User: The target is an HD domain-containing protein from Bacillota.

Target sequence: MRNTNIIYELPFIQAHLEELDSLEATRIYCRHNLEHFLSVARICYTLCLEQKVNIPKDLIYTTALLHDLGRVEEIKHGTSHDHASVDLAIQALTYTDYTAEEQASILKAIGNHRGRDVATTDDTFVQLFKQADNLSRDCYNCRVRDLCKWSDERKNLHIKY

Starting nanobody, numbered sequentially along the chain: DVQLVESGGGLVQPGGSLRLSCAASGRIDSSYGMGWFRQAPGKEREFIGAIFWKYNKTYYALSEYGRFTISRDNSKNTLYLQMNSLRPEDTAVYYCAADRRPASFFSGDLEYWGQGTLVTVSS

This is the structural model for those sequences.
């Protein structure tokens, strides 16, 4: 996981992780922290292995690490976290050896991890990443499950990953 | 206001090449990214690639590996798509698009779109 560790060790990535933890300290709903990002990565990689989809592990973990860091900008300034996460990712990816095509794939998954269904249905990685992001939610153990905006059909009411 | 005008589409045989142009006018300046999308009949519009001057970066969709090249002439505010080794599957309407926000190119919700130019690859 060479590229994921390069990005993780970047000072501005570390600062975003720390600031996000601070800004979400009183959040009662699902929090966005490193534990969540690694859960998404692990589930996404597991789905790839189960479905025999050949996506590099490093690329999956990089995408997961970066996908929600723009929530710092969203909380502070009202910027869409998808757009802020893409902007942050463009800068972080300059330190990696990912090809232009790999970087576009990462950016596409980050930009489409919420709410988009039809435009991303043909992209296997985007589909699996969105699925993994959903599956990372421990709704079966959530104390505020009944207050959550997710429908019971969408919620993870049983352990699956 | 803002206009994006594609040209260079047409009928080409399999294995052939085409160069598409997109002339940008109005308020599209160097702060905008520009890119190419295409839409085959009955399919969703798909990303081909984009150039972002602010970051000095060019991105391509993996599906078009090595056959397509995007370039821009900054002095003429014109975006190009060089397409080589064309296949019948490349038959589509090709759209130029522009937005200040890089994420828009990856979500597909762009501020400005051209009218499109048809490329038909057939024997």
């Amino acid at each position: 996981m060479r590229n994921t560790n390069i990005i993780y060790e970047l000072p501005f990535i570390q600062a975003h992780l720390e600031e996000l933890d601070s800004l979400e300290a009183t959040r009662i709903y699902c929090r966005h922290n490193l534990e969540h990002f690694l859960s998404v990565a692990r589930i996404c990689y597991t789905l790839c292995l189960e479905q025999k989809v050949n996506i590099p592990k490093d690329l999956i973990y990089t995408t997961a690490l970066l996908h929600d860091l723009g929530r710092v900008e969203e909380i502070k300034h009202g910027t869409s976290h998808d757009h802020a996460s893409v902007d942050l990712a463009i800068q972080a990816l300059t330190y990696t050896d990912y090809t232009a095509e790999e970087q576009a794939s990462i950016l596409k998954a980050i930009g489409n991890h919420r709410g988009r269904d039809v435009a991303t249905t043909d992209d296997t990685f985007v589909q699996l990443f969105k699925q993994a992001d959903n599956l990372s939610r421990d709704c079966y153990n959530c104390r505020v499950r009944d207050l959550c905006k997710w429908s019971d059909e969408r919620k993870n009411l049983h352990i699956k990953y | 206001d803002v206009q994006l005008v594609e040209s260079g589409g047409g009928l080409v045989q399999p294995g052939g090449s085409l160069r598409l142009s997109c002339a940008a006018s109005g308020r599209i300046d160097s702060s905008y990214g520009m890119g190419w999308f295409r839409q085959a009949p009955g399919k969703e519009r798909e990303f081909i690639g984009a150039i972002f001057w602010k970051y000095n970066k060019t991105y391509y969709a993996l599906s078009e590996y090595g056959r397509f090249t995007i370039s821009r002439d900054n002095s003429k505010n014109t975006l190009y798509l060089q397409m080589n080794s064309l296949r019948p599957e490349d038959t589509a309407v090709y759209y130029c698009a522009a937005d200040r926000r890089p994420a828009s190119f990856f979500s597909g919700d762009l501020e400005y779109w051209g009218q499109g130019t048809l490329v038909t690859v057939s024997s």

All structures and binding effects here are inferred by computation, not observed.

What does S107T, in the binder's CDR3, do?

Reply: Predicted binding is essentially unchanged. S107 makes a backbone hydrogen bond to target R116, whereas T107 hydrogen-bonds to target H83 and rests against H83 and G111. Elsewhere, binder Y55 loses its contact with target I90. The gains and losses may cancel, and the starting design remains the running best.

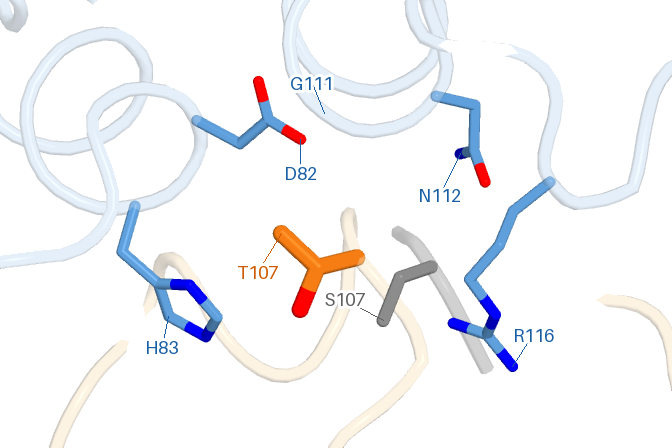
S107T with target D82, H83, G111, N112 and R116, showing the old side chain in gray, the new in orange and target residues in blue. In every panel, a dashed line is a polar contact in that particular model; the text goes by what most predictions agree on, which may be fewer bonds.

User: What about R101L with D109E, both in CDR3?

Reply: Computed binding goes down sharply. R101 lies against target H83, while D109 has no steady partner. The variant cannot be placed reliably on the target, so its contacts are unknown, and the loss cannot be assigned to either change.

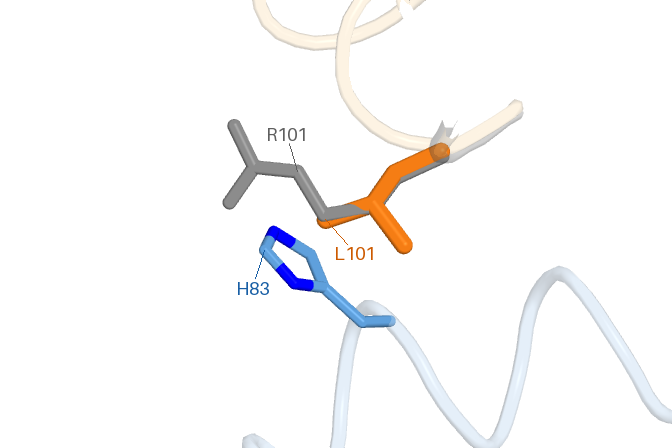
R101L beside target H83.

User: How does S104K, in the same loop, fare?

Reply: It underperforms in silico. S104 only grazes target H83, and the lysine variant has no dependable binding pose. A long, positively charged side chain may be hard to accommodate where a small one sits.

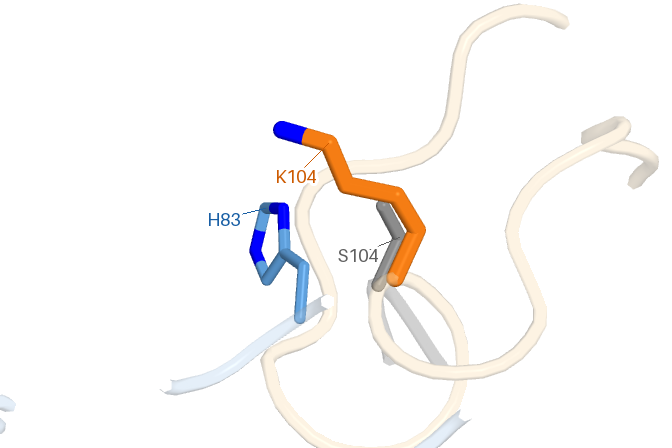
S104K with target H83.

User: And D109Y?

Reply: The predicted effect is strongly negative. D109 makes no consistent target contact and the variant's placement is uncertain, so contacts do not explain this. The aspartate might support the shape of CDR3, or a larger side chain might not fit.

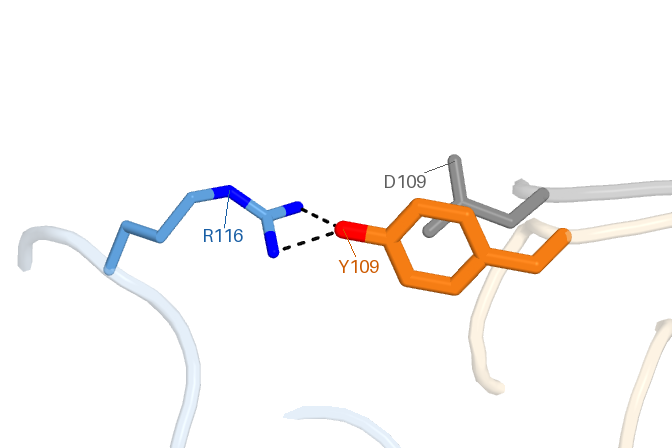
D109Y with target R116.

User: What happens with S104T?

Reply: Computed binding stays about level, so the change is not kept. Like serine, threonine just brushes target H83. Compared with lysine, a small hydroxyl-bearing side chain seems easier to tolerate here.

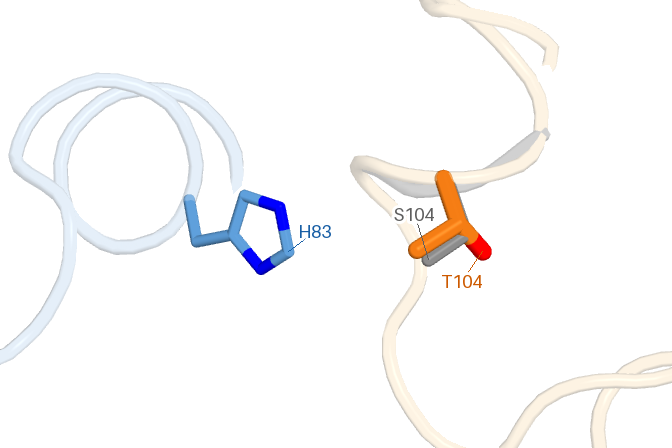
S104T beside target H83.

User: In CDR2, what do Y55K and T58V do together?

Reply: They are predicted to weaken binding greatly. Y55 leans on target I90, and T58 makes only glancing contact with target A100. No reliable pose emerges for the variant. Lysine is plausibly a poorer partner for hydrophobic I90 than an aromatic ring, though T58V may contribute too.

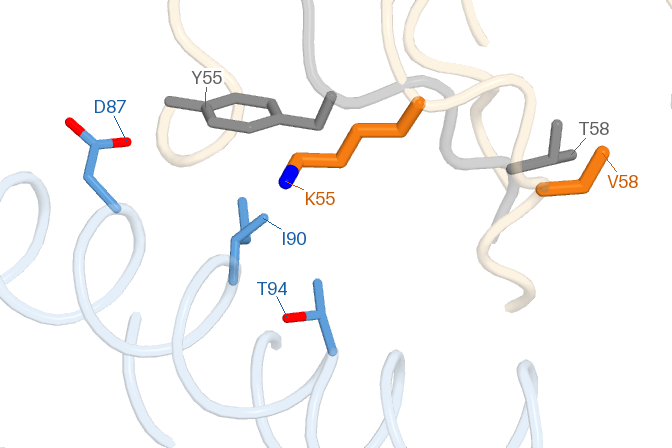
Y55K and T58V with target D87, I90 and T94.

User: How about P102F with F106M, in CDR3?

Reply: Predicted binding is much reduced. P102 contacts target I90, while F106 nestles against target A104, L107 and K108 and makes a backbone hydrogen bond to N112. The variant's contacts are unresolved. It gives up both a proline that restricts the loop and a well-packed ring at 106, and either loss could matter.

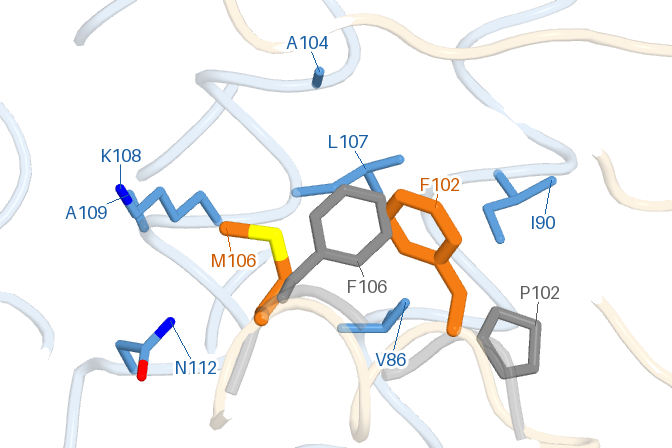
P102F and F106M laid onto the earlier design's pose, with target V86, I90, A104, L107, K108 and N112.

User: What comes of R101S plus S104A?

Reply: Computed binding goes down. Both original residues meet target H83, S104 only lightly, and the variant has no clear placement. Shortening the arginine could remove packing against the histidine, but this step does not separate that from losing the hydroxyl at 104.

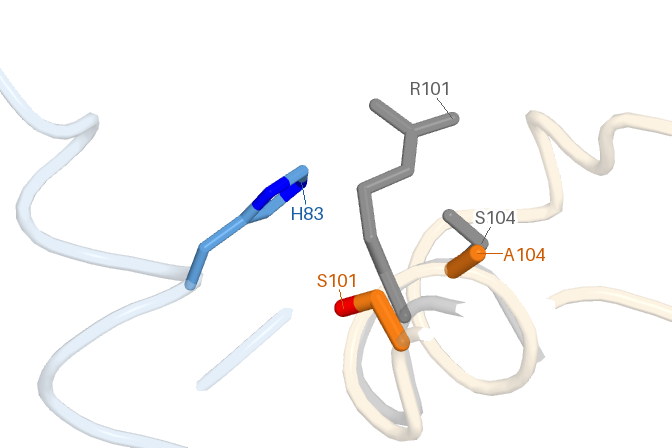
R101S and S104A with target H83.

User: What does Y55F do alone?

Reply: Its predicted effect is negative. Phenylalanine keeps the ring that Y55 offers target I90, yet the variant's pose is uncertain. Only the hydroxyl is removed, which suggests that it matters, although the contacts show no hydrogen bond to explain why.

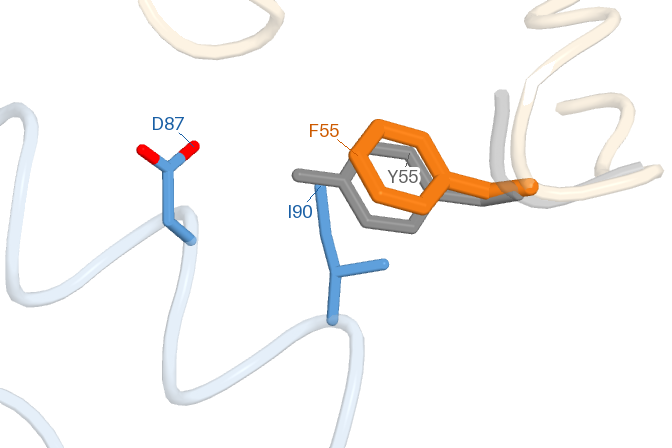
Y55F with target D87 and I90.

User: And Y55E with K57Q, also in CDR2?

Reply: The pair underperforms in silico. Y55 sits against target I90 and K57 skims target Q103, but their replacements cannot be located with confidence. The result fits a preference for tyrosine at 55, though the shift toward negative charge could also be responsible.

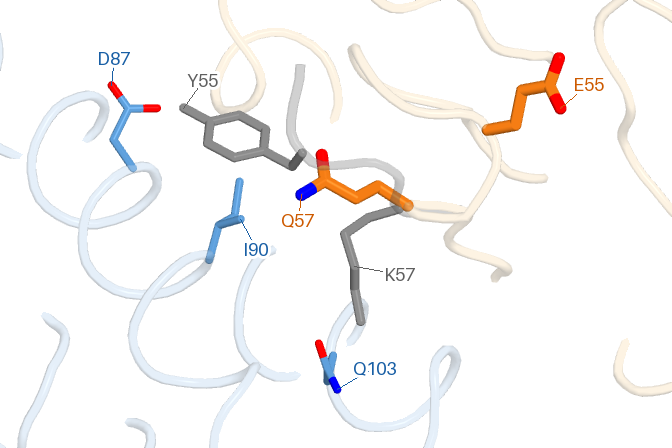
Y55E and K57Q laid onto the earlier design's pose, with target D87, I90 and Q103.

User: What is the effect of K57H and Y59E?

Reply: Predicted binding is greatly reduced. Y59, in CDR2, spreads across Q103, A104 and L107 on a target helix, beside K57's faint contact with Q103. The variant yields no trustworthy pose. A charged glutamate would probably cover this partly hydrophobic patch poorly, but K57H may share the blame.

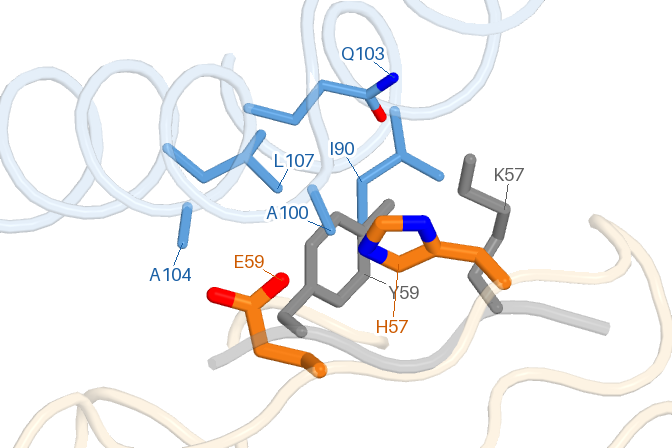
Y59E and K57H with target I90, A100, Q103, A104 and L107.

User: How does F106A fare by itself?

Reply: It is predicted to weaken binding severely. Alanine's methyl group can hardly fill the space that the ring occupies against target A104, L107 and K108. The variant has no settled pose to confirm that explanation, but this single change points to the F106 side chain as an anchor.

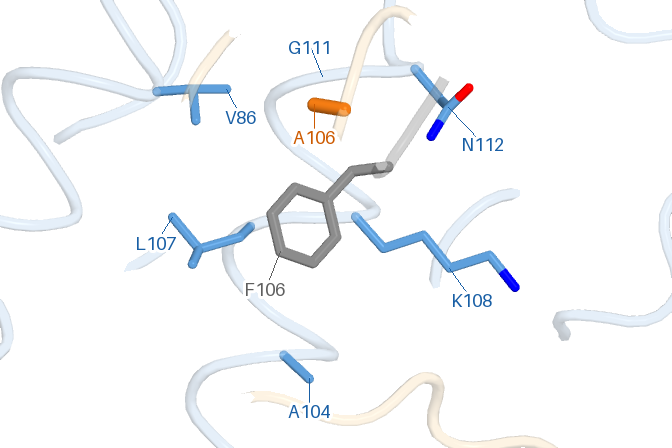
F106A with target V86, A104, L107, K108, G111 and N112.

User: What about Y59I with F106L?

Reply: This variant underperforms by a wide margin in silico. Both original rings press on target A104 and L107, and where the replacements would sit is unclear. Isoleucine and leucine are hydrophobic too, so ring size or flatness probably matters at one or both positions.

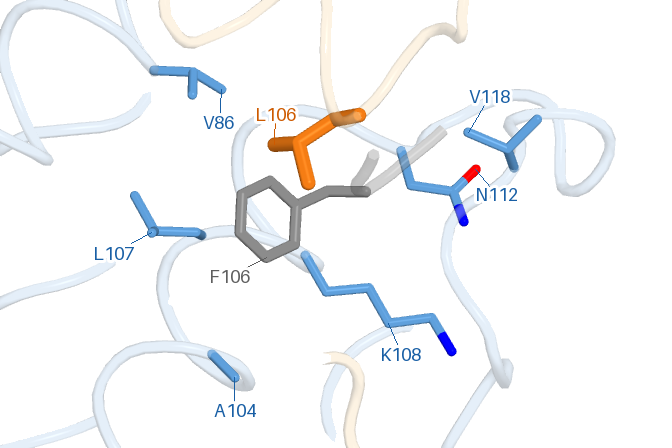
F106L with target V86, A104, L107, K108, N112 and V118.

User: And Y59S with S104L?

Reply: Computed binding goes down steeply, and the starting design is still the running best. Serine is probably too short to span target Q103, A104 and L107 as Y59 does, while leucine adds bulk near target H83. With no reliable pose for the variant, either could account for the loss.

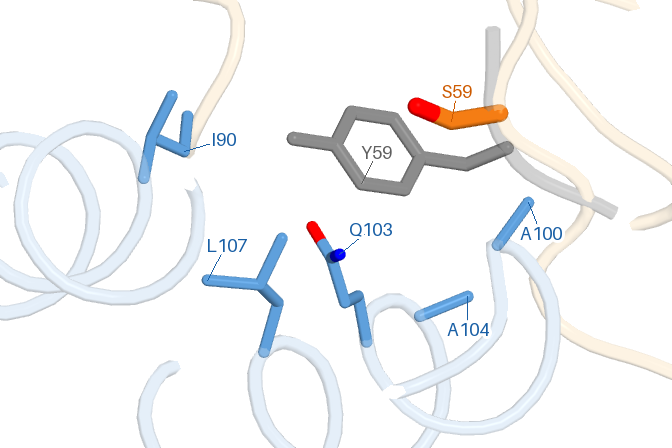
Y59S laid onto the earlier design's pose, with target I90, A100, Q103, A104 and L107.

User: What does F52L, in CDR2, do?

Reply: It outperforms the starting design in silico and becomes the running best. F52 has no steady contact with the target, whereas L52 lightly touches target I90. So faint a contact explains little. The smaller side chain may let the neighbouring loops settle more comfortably against the target.

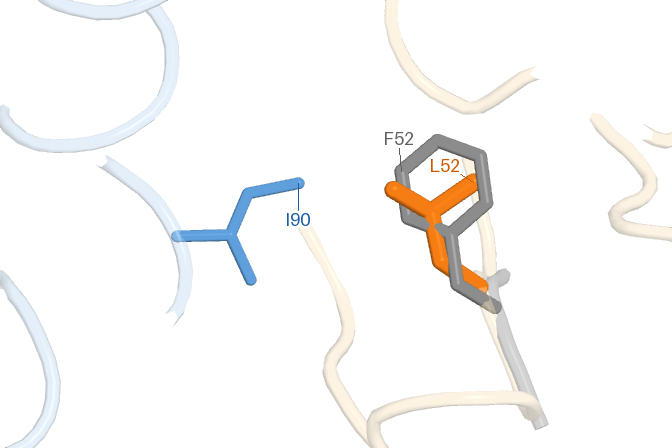
F52L beside target I90.

User: On that background, how do S31G in CDR1 and E111D in CDR3 fare?

Reply: Predicted binding is reduced, so neither is carried forward. Neither position has a steady target contact before or after, leaving the result unexplained by contacts. Glycine's flexibility or the shorter acid could affect loop shape indirectly.

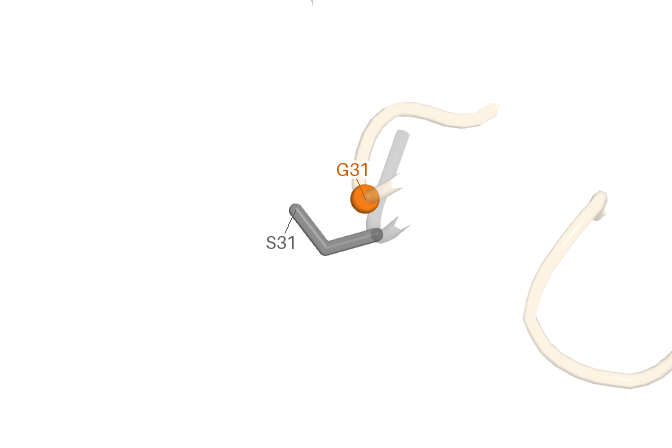
S31G, with no target residue close enough to be drawn.

User: What happens when S104T and S107T are both added to the running best?

Reply: The predicted effect is positive, and both are kept. Position 104 still only brushes target H83. In the F52L design, S107 merely skims target G111, N112 and V118, whereas T107 fits against target D82, H83 and G111 and hydrogen-bonds to H83. Threonine keeps a hydroxyl and adds a methyl group, which plausibly suits a site offering both polar contact and packing.

Elsewhere, binder D109 gains a hydrogen bond to H83, and binder E44 is no longer close to the like charge of target D122. Binder R101 and P102 lose their contacts with H83 and I90, respectively. Each threonine alone is about neutral in the starting design, so the gain may depend on their pairing, on F52L, or on both.

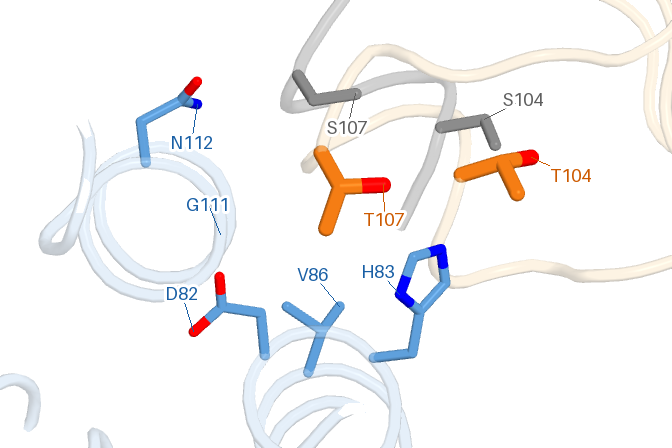
S104T and S107T with target D82, H83, V86, G111 and N112.

User: Which design is the best overall?

Reply: The one carrying F52L, S104T and S107T. Its predicted binding is greatly improved over the start, and its interface is modelled with moderate confidence.

Final sequence: DVQLVESGGGLVQPGGSLRLSCAASGRIDSSYGMGWFRQAPGKEREFIGAILWKYNKTYYALSEYGRFTISRDNSKNTLYLQMNSLRPEDTAVYYCAADRRPATFFTGDLEYWGQGTLVTVSS

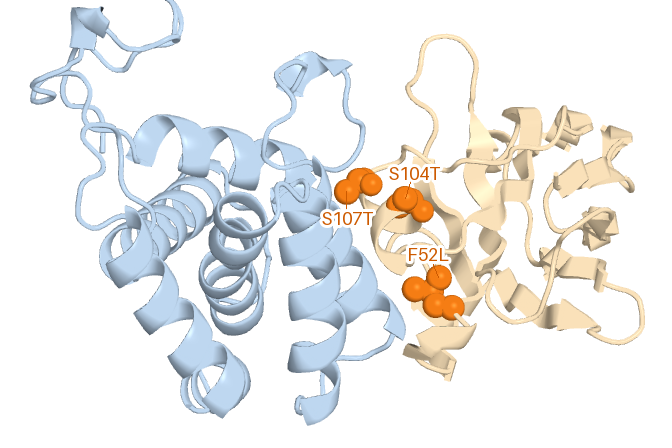
The whole final complex, with the target in pale blue, the binder in pale orange and side chains that differ from the start as orange spheres.

User: What does this target want from a binder?

Reply: The predictions favor aromatic side chains against its helices. Binder F106 covers target V86, A104, L107 and K108, with a backbone hydrogen bond to N112, and binder Y55 meets target I90, where tyrosine does better than phenylalanine. Binder Y59 spans target Q103, A104 and L107, though the evidence for its ring comes only from paired changes.

Around target H83, they favor compact polar residues: threonine at binder 104 and 107, and aspartate at 109. Leucine is preferred to phenylalanine at binder 52. In the final model, binder K57 also hydrogen-bonds to target Q103. Framework residues Y60, L62 and Y65 lie against target E101, and E44 hydrogen-bonds to target T120, but no step varies these four.

The predictions argue against shrinking the aromatic residues at 59 and 106, putting a charge at 55 or 59, or adding large side chains at 104 or 109, even though those last two positions start with little or no target contact.